Replacing side chains in a minibinder against a cyclophilin TM1367-like domain

The starting design is a 63-residue minibinder with two helices, set against a cyclophilin TM1367-like domain-containing protein.

Target sequence: MKITIAIEDEEFAATFTKEFSPKTVEKIVDSLPIESEVMTWGDEVYFDIPVEMEEENAKETVSKGDLGYWPAGRTLCIFYGKTPLSESEENIIPASAVNIVGRIAEPDRLKRIDPKGGERIRVSEWY

Starting binder sequence: QKELERRARELEREIEEIVEIVKELRKEKRNPEIKREYKQAQEFLARQIKALNKLEIEIRRQQ

The two are predicted to dock like this:
């Protein structure tokens, strides 16, 4: 499913995929559009979403460009580089396991924007 | 304002210590006894990170 992720005035193409966490993806899609506020941890953006979901094939490591859902925090996460637990961009380690729900285009552009926390973020269906 | 900033720096230090603990536990997570401790440490770390980020946003908005 094609979606748009907007951080302030910067828009990113992204996709949700049901390959790993189909129930989580369905709940997120049913909640669109989502407006929230950016939090950061290293090269990770995350934000509260109105979805409650348990672990669903949760992964302990992720790839640059992955979208993940963190069950305990009820947040959607965007990984675009190293977290403080990560030793390389090839093996990104989130603080806690996440349900993989999709990908974002242009993760290197997101890294250049370098969000600081507090930015508005919107997730919506793409037309 | 200065008190919030002091609390944020203290929490940041605590998180850095927890990060090192999690890294150490991760090396032995295949051991079932360590795996439980590792998962608990991860959950605690993630909650502390979120708490710090909310505090930092509050500080920035008061400036």
């Amino acid at each position: 499913m094609k979606i748009t992720i907007a951080i302030e005035d910067e828009e990113f193409a992204a996709t949700f995929t049901k390959e790993f966490s189909p129930k989580t993806v369905e709940k997120i899609v049913d909640s669109l559009p989502i407006e929230s506020e950016v939090m950061t941890w290293g090269d990770e953006v995350y934000f509260d979403i109105p979805v409650e979901m348990e672990e669903e094939n949760a992964k302990e490591t992720v790839s640059k460009g992955d979208l993940g859902y963190w069950p305990a925090g009820r947040t959607l996460c965007i990984f675009y580089g190293k977290t403080p637990l990560s030793e390389s961009e090839e093996n990104i380690i989130p603080a806690s396991a996440v349900n993989i729900v999709g990908r974002i285009a242009e993760p290197d552009r997101l890294k250049r924007i370098d969000p600081k926390g507090g930015e508005r973020i919107r997730v919506s269906e793409w037309y | 304002q200065k008190e919030l900033e002091r609390r944020a720096r203290e929490l940041e230090r605590e998180i850095e210590e927890i990060v090192e603990i999690v890294k150490e536990l991760r090396k032995e997570k295949r051991n079932p006894e360590i795996k439980r401790e590792y998962k608990q440490a991860q959950e605690f770390l993630a909650r502390q990170i979120k708490a710090l980020n909310k505090l930092e946003i509050e500080i920035r908005r008061q400036q």

The binder's second helix lies across the target, running from target E55, E60 and S96, over the aromatic W41, Y46 and W70, to M39, E37 and G117. The first helix meets a target loop at L85 and I93. All structures and outcomes here are computed from a model, so they are plausible predictions that no measurement has confirmed. Each trial alters the best design so far, called the template, and is compared with it. Replacements are always in the binder.

Trial 1 combines V19L in the first helix with A46Y and K54R in the second, and ranks about level with the template. The leucine settles against target W41, P84 and L85, which valine only grazes. The tyrosine keeps alanine's contact with target W70 and adds target Y46 and A95. The arginine preserves a salt bridge to target D48 but leaves M39, and binder E43 loses its hydrogen bond to target S96. Gains and losses may cancel, and none of these replacements is kept.

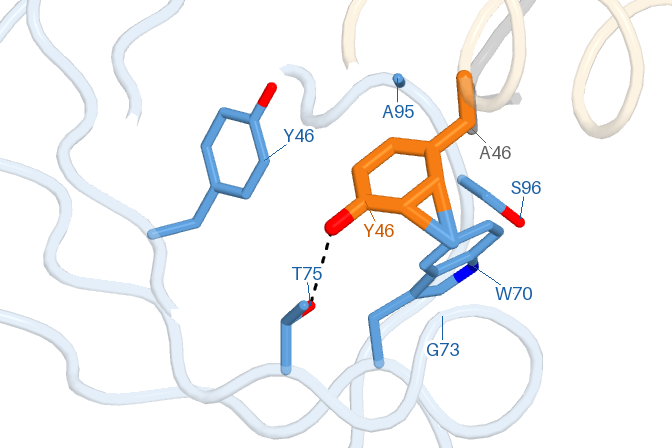
A46Y among target Y46, W70 and A95, with the old side chain gray, the new one orange and target residues blue. These views use one predicted model apiece and draw its polar contacts as dashes; the text counts only contacts that most of the models share.

Trial 2 makes R47F in the second helix, and the calculation is essentially indifferent. Arginine only brushes target W70 and A72, whereas phenylalanine rests against both and against G73. An aromatic ring is a natural neighbor for tryptophan, but the added contact brings no clear benefit, so R47 stays.

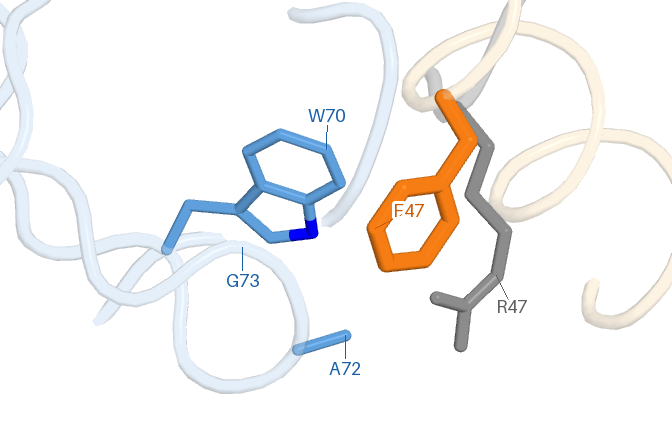
R47F beside target W70, A72 and G73.

Trial 3, R60W near the end of the second helix, ranks worse. Arginine donates a hydrogen bond to the backbone of target G117, while tryptophan finds no lasting partner. Farther away, binder K39 loses its salt bridge to target E60. The backbone at G117 probably suits a long, flexible donor better than a rigid ring.

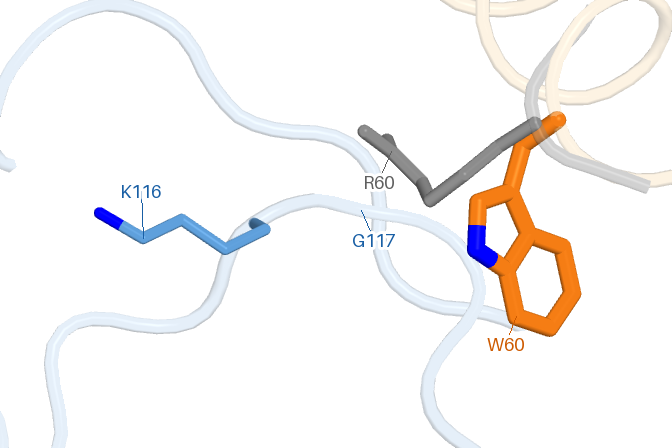
R60W near target K116 and G117.

Trial 4 places R26W in the first helix and is inferior by the score. Tryptophan keeps arginine's contact with target I93 and also reaches T61, while the packing around target A95 shifts. These contacts do not explain the decline, but they show that touching more of the target need not improve a design.

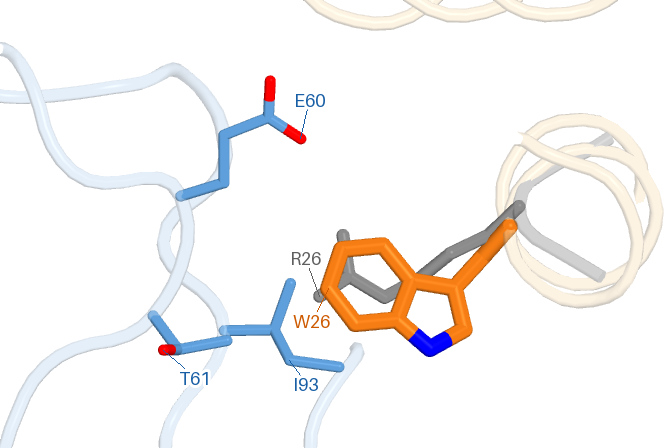
R26W with target E60, T61 and I93.

Trial 5, R60K, ties roughly with the template and is not adopted. Lysine makes the same hydrogen bond to the target G117 backbone as arginine. Read alongside the tryptophan result, this suggests that either flexible, positively charged donor will serve.

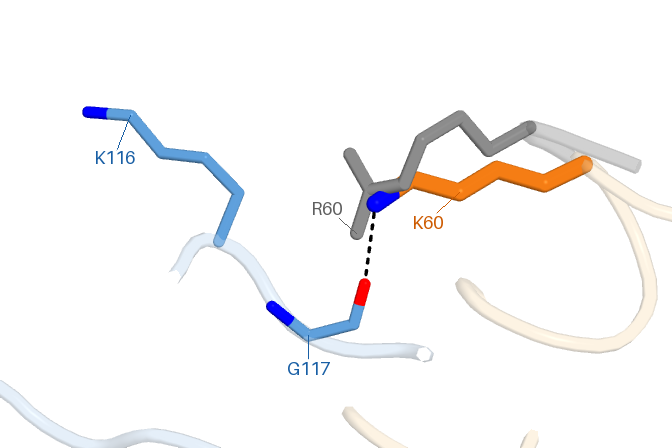
R60K near target K116 and G117.

Trial 6 makes E43N in the second helix and leaves the ranking about where it was. Asparagine retains the hydrogen bond to target S96 and removes a negative charge close to target E55. That repulsion may be mild, as it often is where water screens the charges. The template keeps E43.

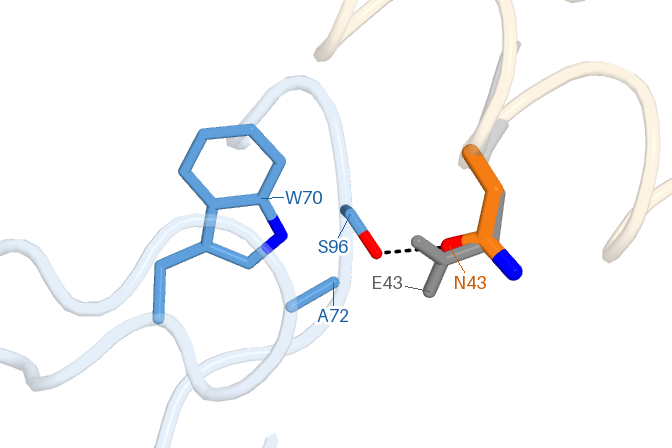
E43N alongside target W70, A72 and S96.

Trial 7, K54E, is neither favored nor disfavored by the calculation. Lysine lies against target M39 and forms a salt bridge with D48. Glutamate gives up both and puts its own negative charge near that aspartate, while binder E43 loses its bond to target S96. The contacts would suggest a penalty and do not account for this tolerance. K54 remains.

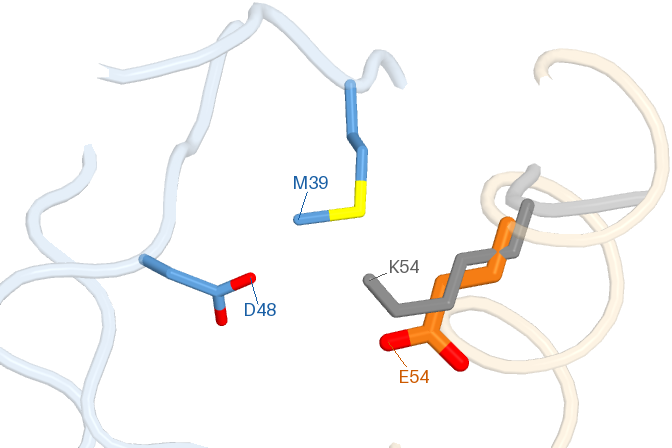
K54E next to target M39 and D48.

Trial 8 shortens a side chain in the middle of the second helix with I49V, and ranks much the same. Both residues sit against target W41, so the smaller branched hydrocarbon appears sufficient to meet the ring. The template retains isoleucine.

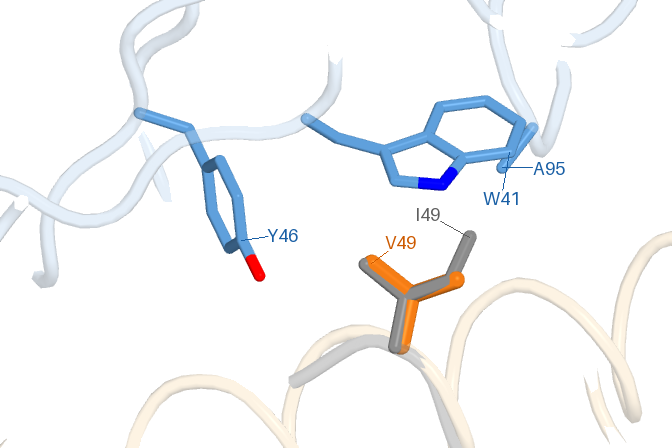
I49V with target W41, Y46 and A95.

Trial 9, Q42M in the second helix, is disfavored by the calculation. Glutamine hydrogen-bonds to target E60 and touches S96, whereas methionine leans on target L85 and A95. Neighboring binder E43 also loses its bond to target S96. The likely lesson is that nonpolar packing cannot substitute for a hydrogen-bond donor facing this acidic loop residue.

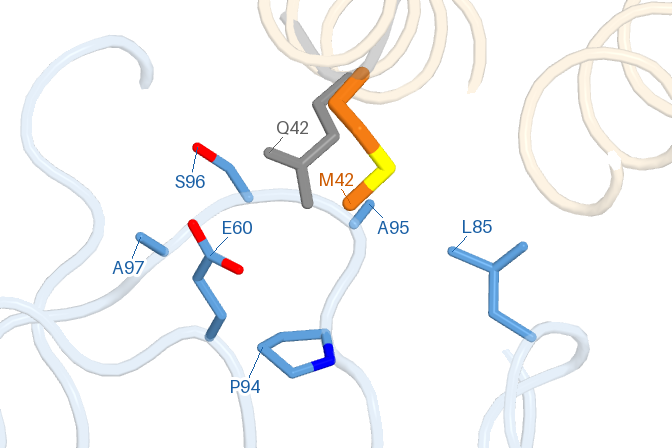
Q42M amid target E60, L85, A95 and S96.

Trial 10 joins Y38F, K39A and R61P, all in the second helix, and ranks worse. Position 38 hardly reaches target E60 with either ring. Alanine removes the salt bridges from binder K39 to target E55 and E60, and proline removes the one from binder R61 to target E37. Lost charge pairing is a plausible cause, and proline can also disturb a helix, but the individual effects cannot be separated.

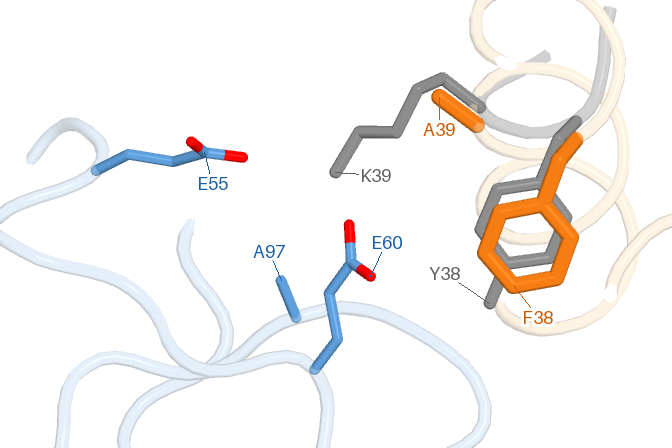
K39A and Y38F near target E55, E60 and A97.

Trial 11, Q42R, is superior by the score. Where glutamine offers target E60 a hydrogen bond, arginine forms a salt bridge with it, bonds to the backbone of target E60, P94 and A95, and lies along A95 and S96. Binder E43 gains a hydrogen bond to target W70, although binder K39 gives up its pairing with E60. Methionine, glutamine and arginine rank in rising order, which suggests that this site rewards hydrogen-bond donors and positive charge. Q42R enters the template.

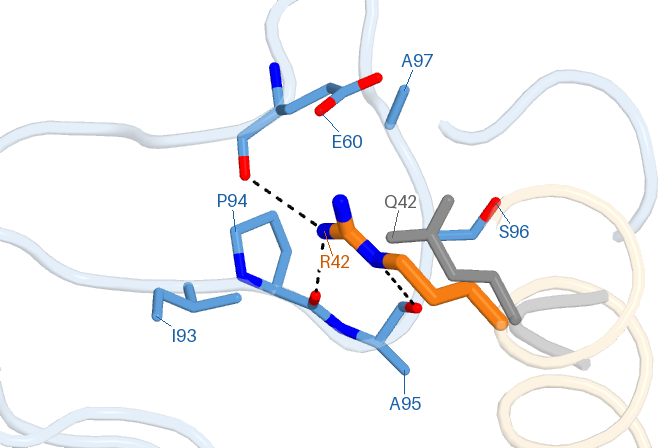
Q42R amid target E60, P94, A95 and S96.

Trial 12 makes N53S in the second helix and is favored by the calculation. Serine keeps asparagine's hydrogen bonds to target Y46 and the T40 backbone, along with its contact with M39, but no longer packs against that tyrosine. Binder I49 now does so and also hydrogen-bonds to it through its backbone, while binder R26 gains a bond to the target L85 backbone. A smaller polar residue may let the helix seat more closely. N53S is carried forward.

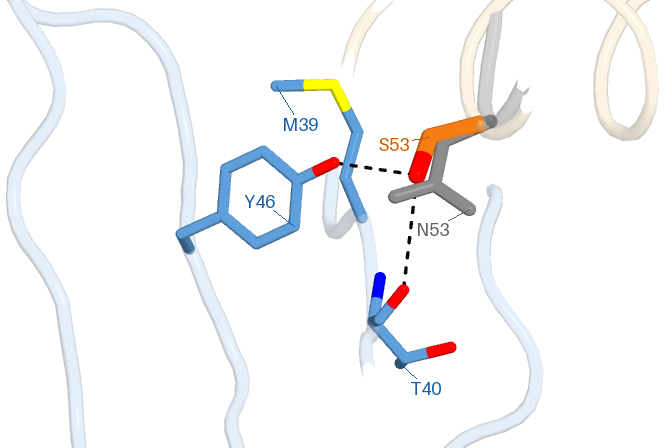
N53S beside target M39, T40 and Y46.

Trial 13, A46Q, is inferior to the new template by the score. Glutamine maintains alanine's contacts with target W70 and A95 and adds a hydrogen bond to the S96 backbone. However, the bonds from binder E43 to target S96 and from binder R26 to target L85 disappear. The new bond may come at the expense of existing ones. Size alone is a doubtful explanation, since tyrosine is tolerated here within the combination of trial 1.

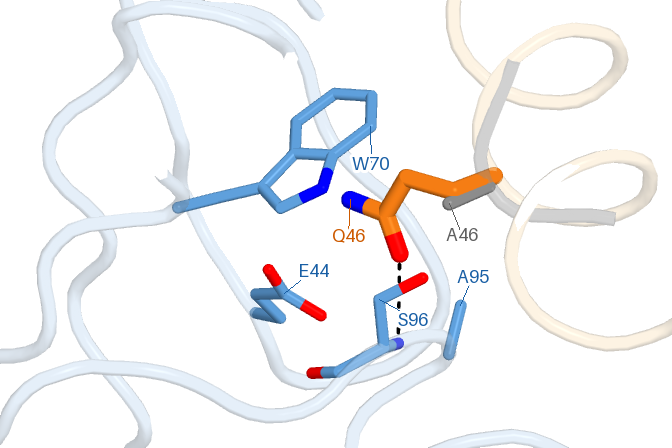
A46Q with target E44, W70, A95 and S96.

Trial 14 repeats R47F, now on the template carrying Q42R and N53S, and the ranking hardly moves. Phenylalanine lies against target W70 and A72, where arginine only skims W70. Once more the extra packing is not enough by itself, and the template is unchanged.

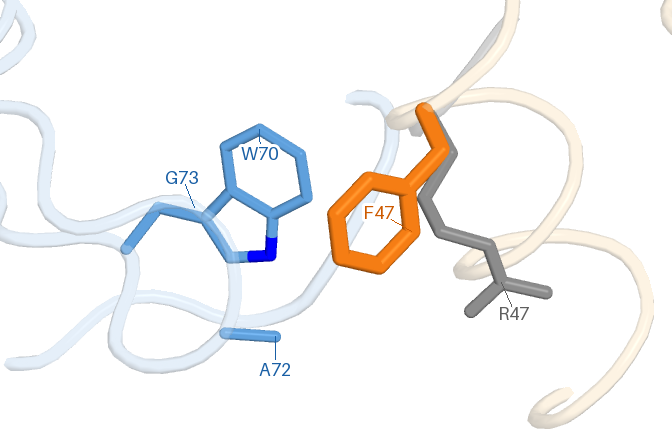
R47F near target W70, A72 and G73.

Trial 15 combines K23Y and R26H in the first helix with R60E in the second, and ranks far worse. Tyrosine keeps lysine's contact with target L85 and adds a bond to the P84 backbone. Histidine loses arginine's hold on target L85 and I93. Glutamate at binder position 60 cannot donate the hydrogen bonds that arginine makes to the backbone of target K116 and G117. Both arginine losses are reasonable suspects, given trials 3 and 4, though no single replacement can be blamed.

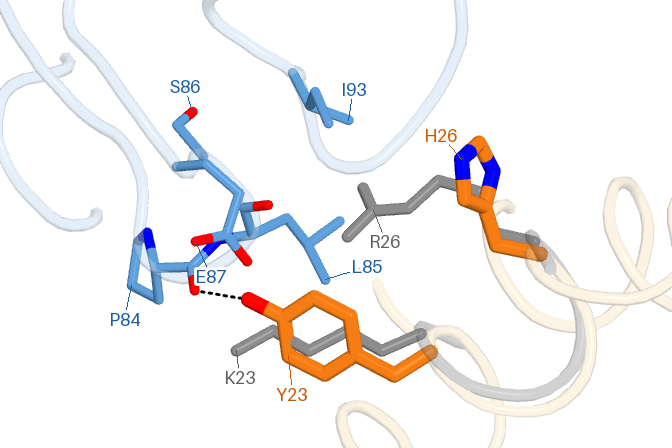
K23Y and R26H along target P84, L85, E87 and I93.

Trial 16, I57R in the second helix, comes out about even by the score. Arginine stays against target E37 but leaves G117 and G118. Binder R60 gains a salt bridge to target E37, and binder K23 a bond to the target P84 backbone. Meanwhile binder S53 loses its bond to target T40, and binder K54 parts from target M39 and D48. The interface seems to exchange contacts without net gain, and I57 stays.

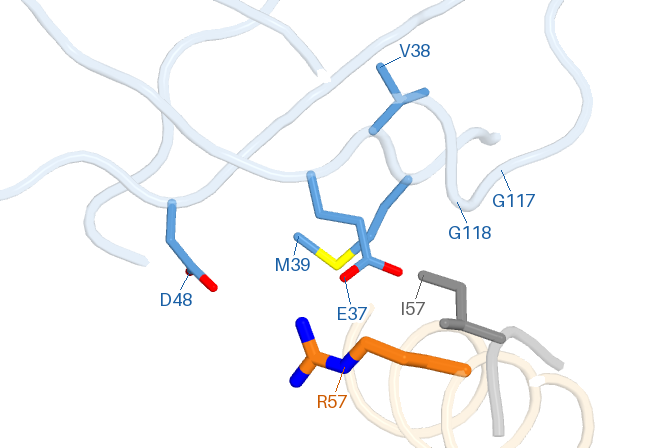
I57R among target E37, M39, G117 and G118.

Trial 17 brings together Q1N, V19I and R47F, and ranks better. Position 1, at the binder's amino terminus, has no stable contact before or after. Isoleucine rests on target L85, which valine scarcely reaches, and phenylalanine again covers target W70 and A72. Some packing is lost, between binder K23, L45 and I49 and target L85, W41 and Y46, respectively. Because R47F alone is neutral on this template, the gain appears to need at least one of its companions, but their shares are unresolved. All three are kept.

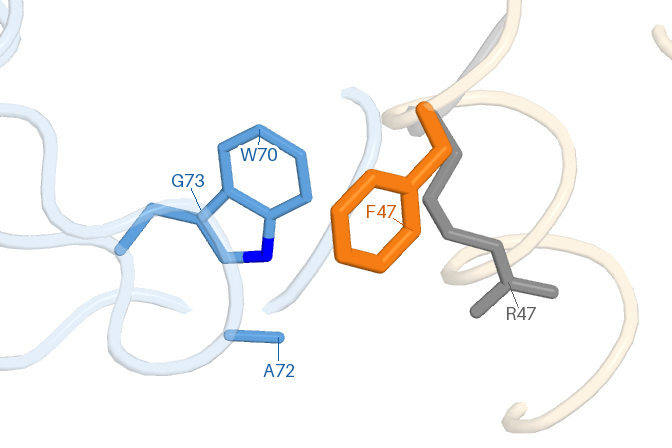
R47F with target W70, A72 and G73.

The best design overall carries Q1N, V19I, Q42R, R47F and N53S. It ranks far better than the start, and its interface is predicted with confidence.

Final binder sequence: NKELERRARELEREIEEIIEIVKELRKEKRNPEIKREYKQAREFLAFQIKALSKLEIEIRRQQ

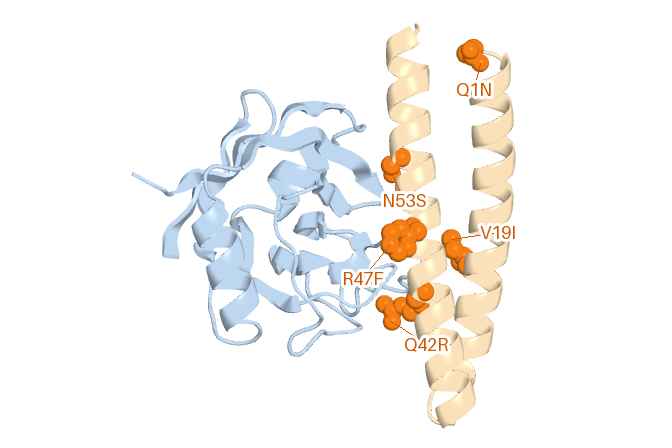
The final complex, with the target pale blue, the binder pale orange and side chains that differ from the start as orange spheres.

The predictions favor a binder that presents positively charged hydrogen-bond donors to this target's acidic residues and exposed backbone. The clearest case is arginine at binder position 42, facing target E60, P94 and A95. Position 60 accepts arginine or lysine against the target G117 backbone, and position 26 does best with arginine beside target L85. At position 53, serine is preferred to asparagine for bonding to target T40 and Y46. Binder K50 spans target M39, Y46, D48 and G73, although no trial tests it.

Among these polar contacts, the favored design places nonpolar side chains: binder I19, V22 and L45 on target L85, binder A46 and F47 on target W70, and binder I49 on target W41, where valine also serves in the starting design. Positions 43, 54 and 57 tolerate the replacements tried. The calculations argue against methionine at 42, glutamine at 46 and tryptophan at 26 or 60, and against the combinations that strip positive charge from positions 39 and 61 or from 23, 26 and 60.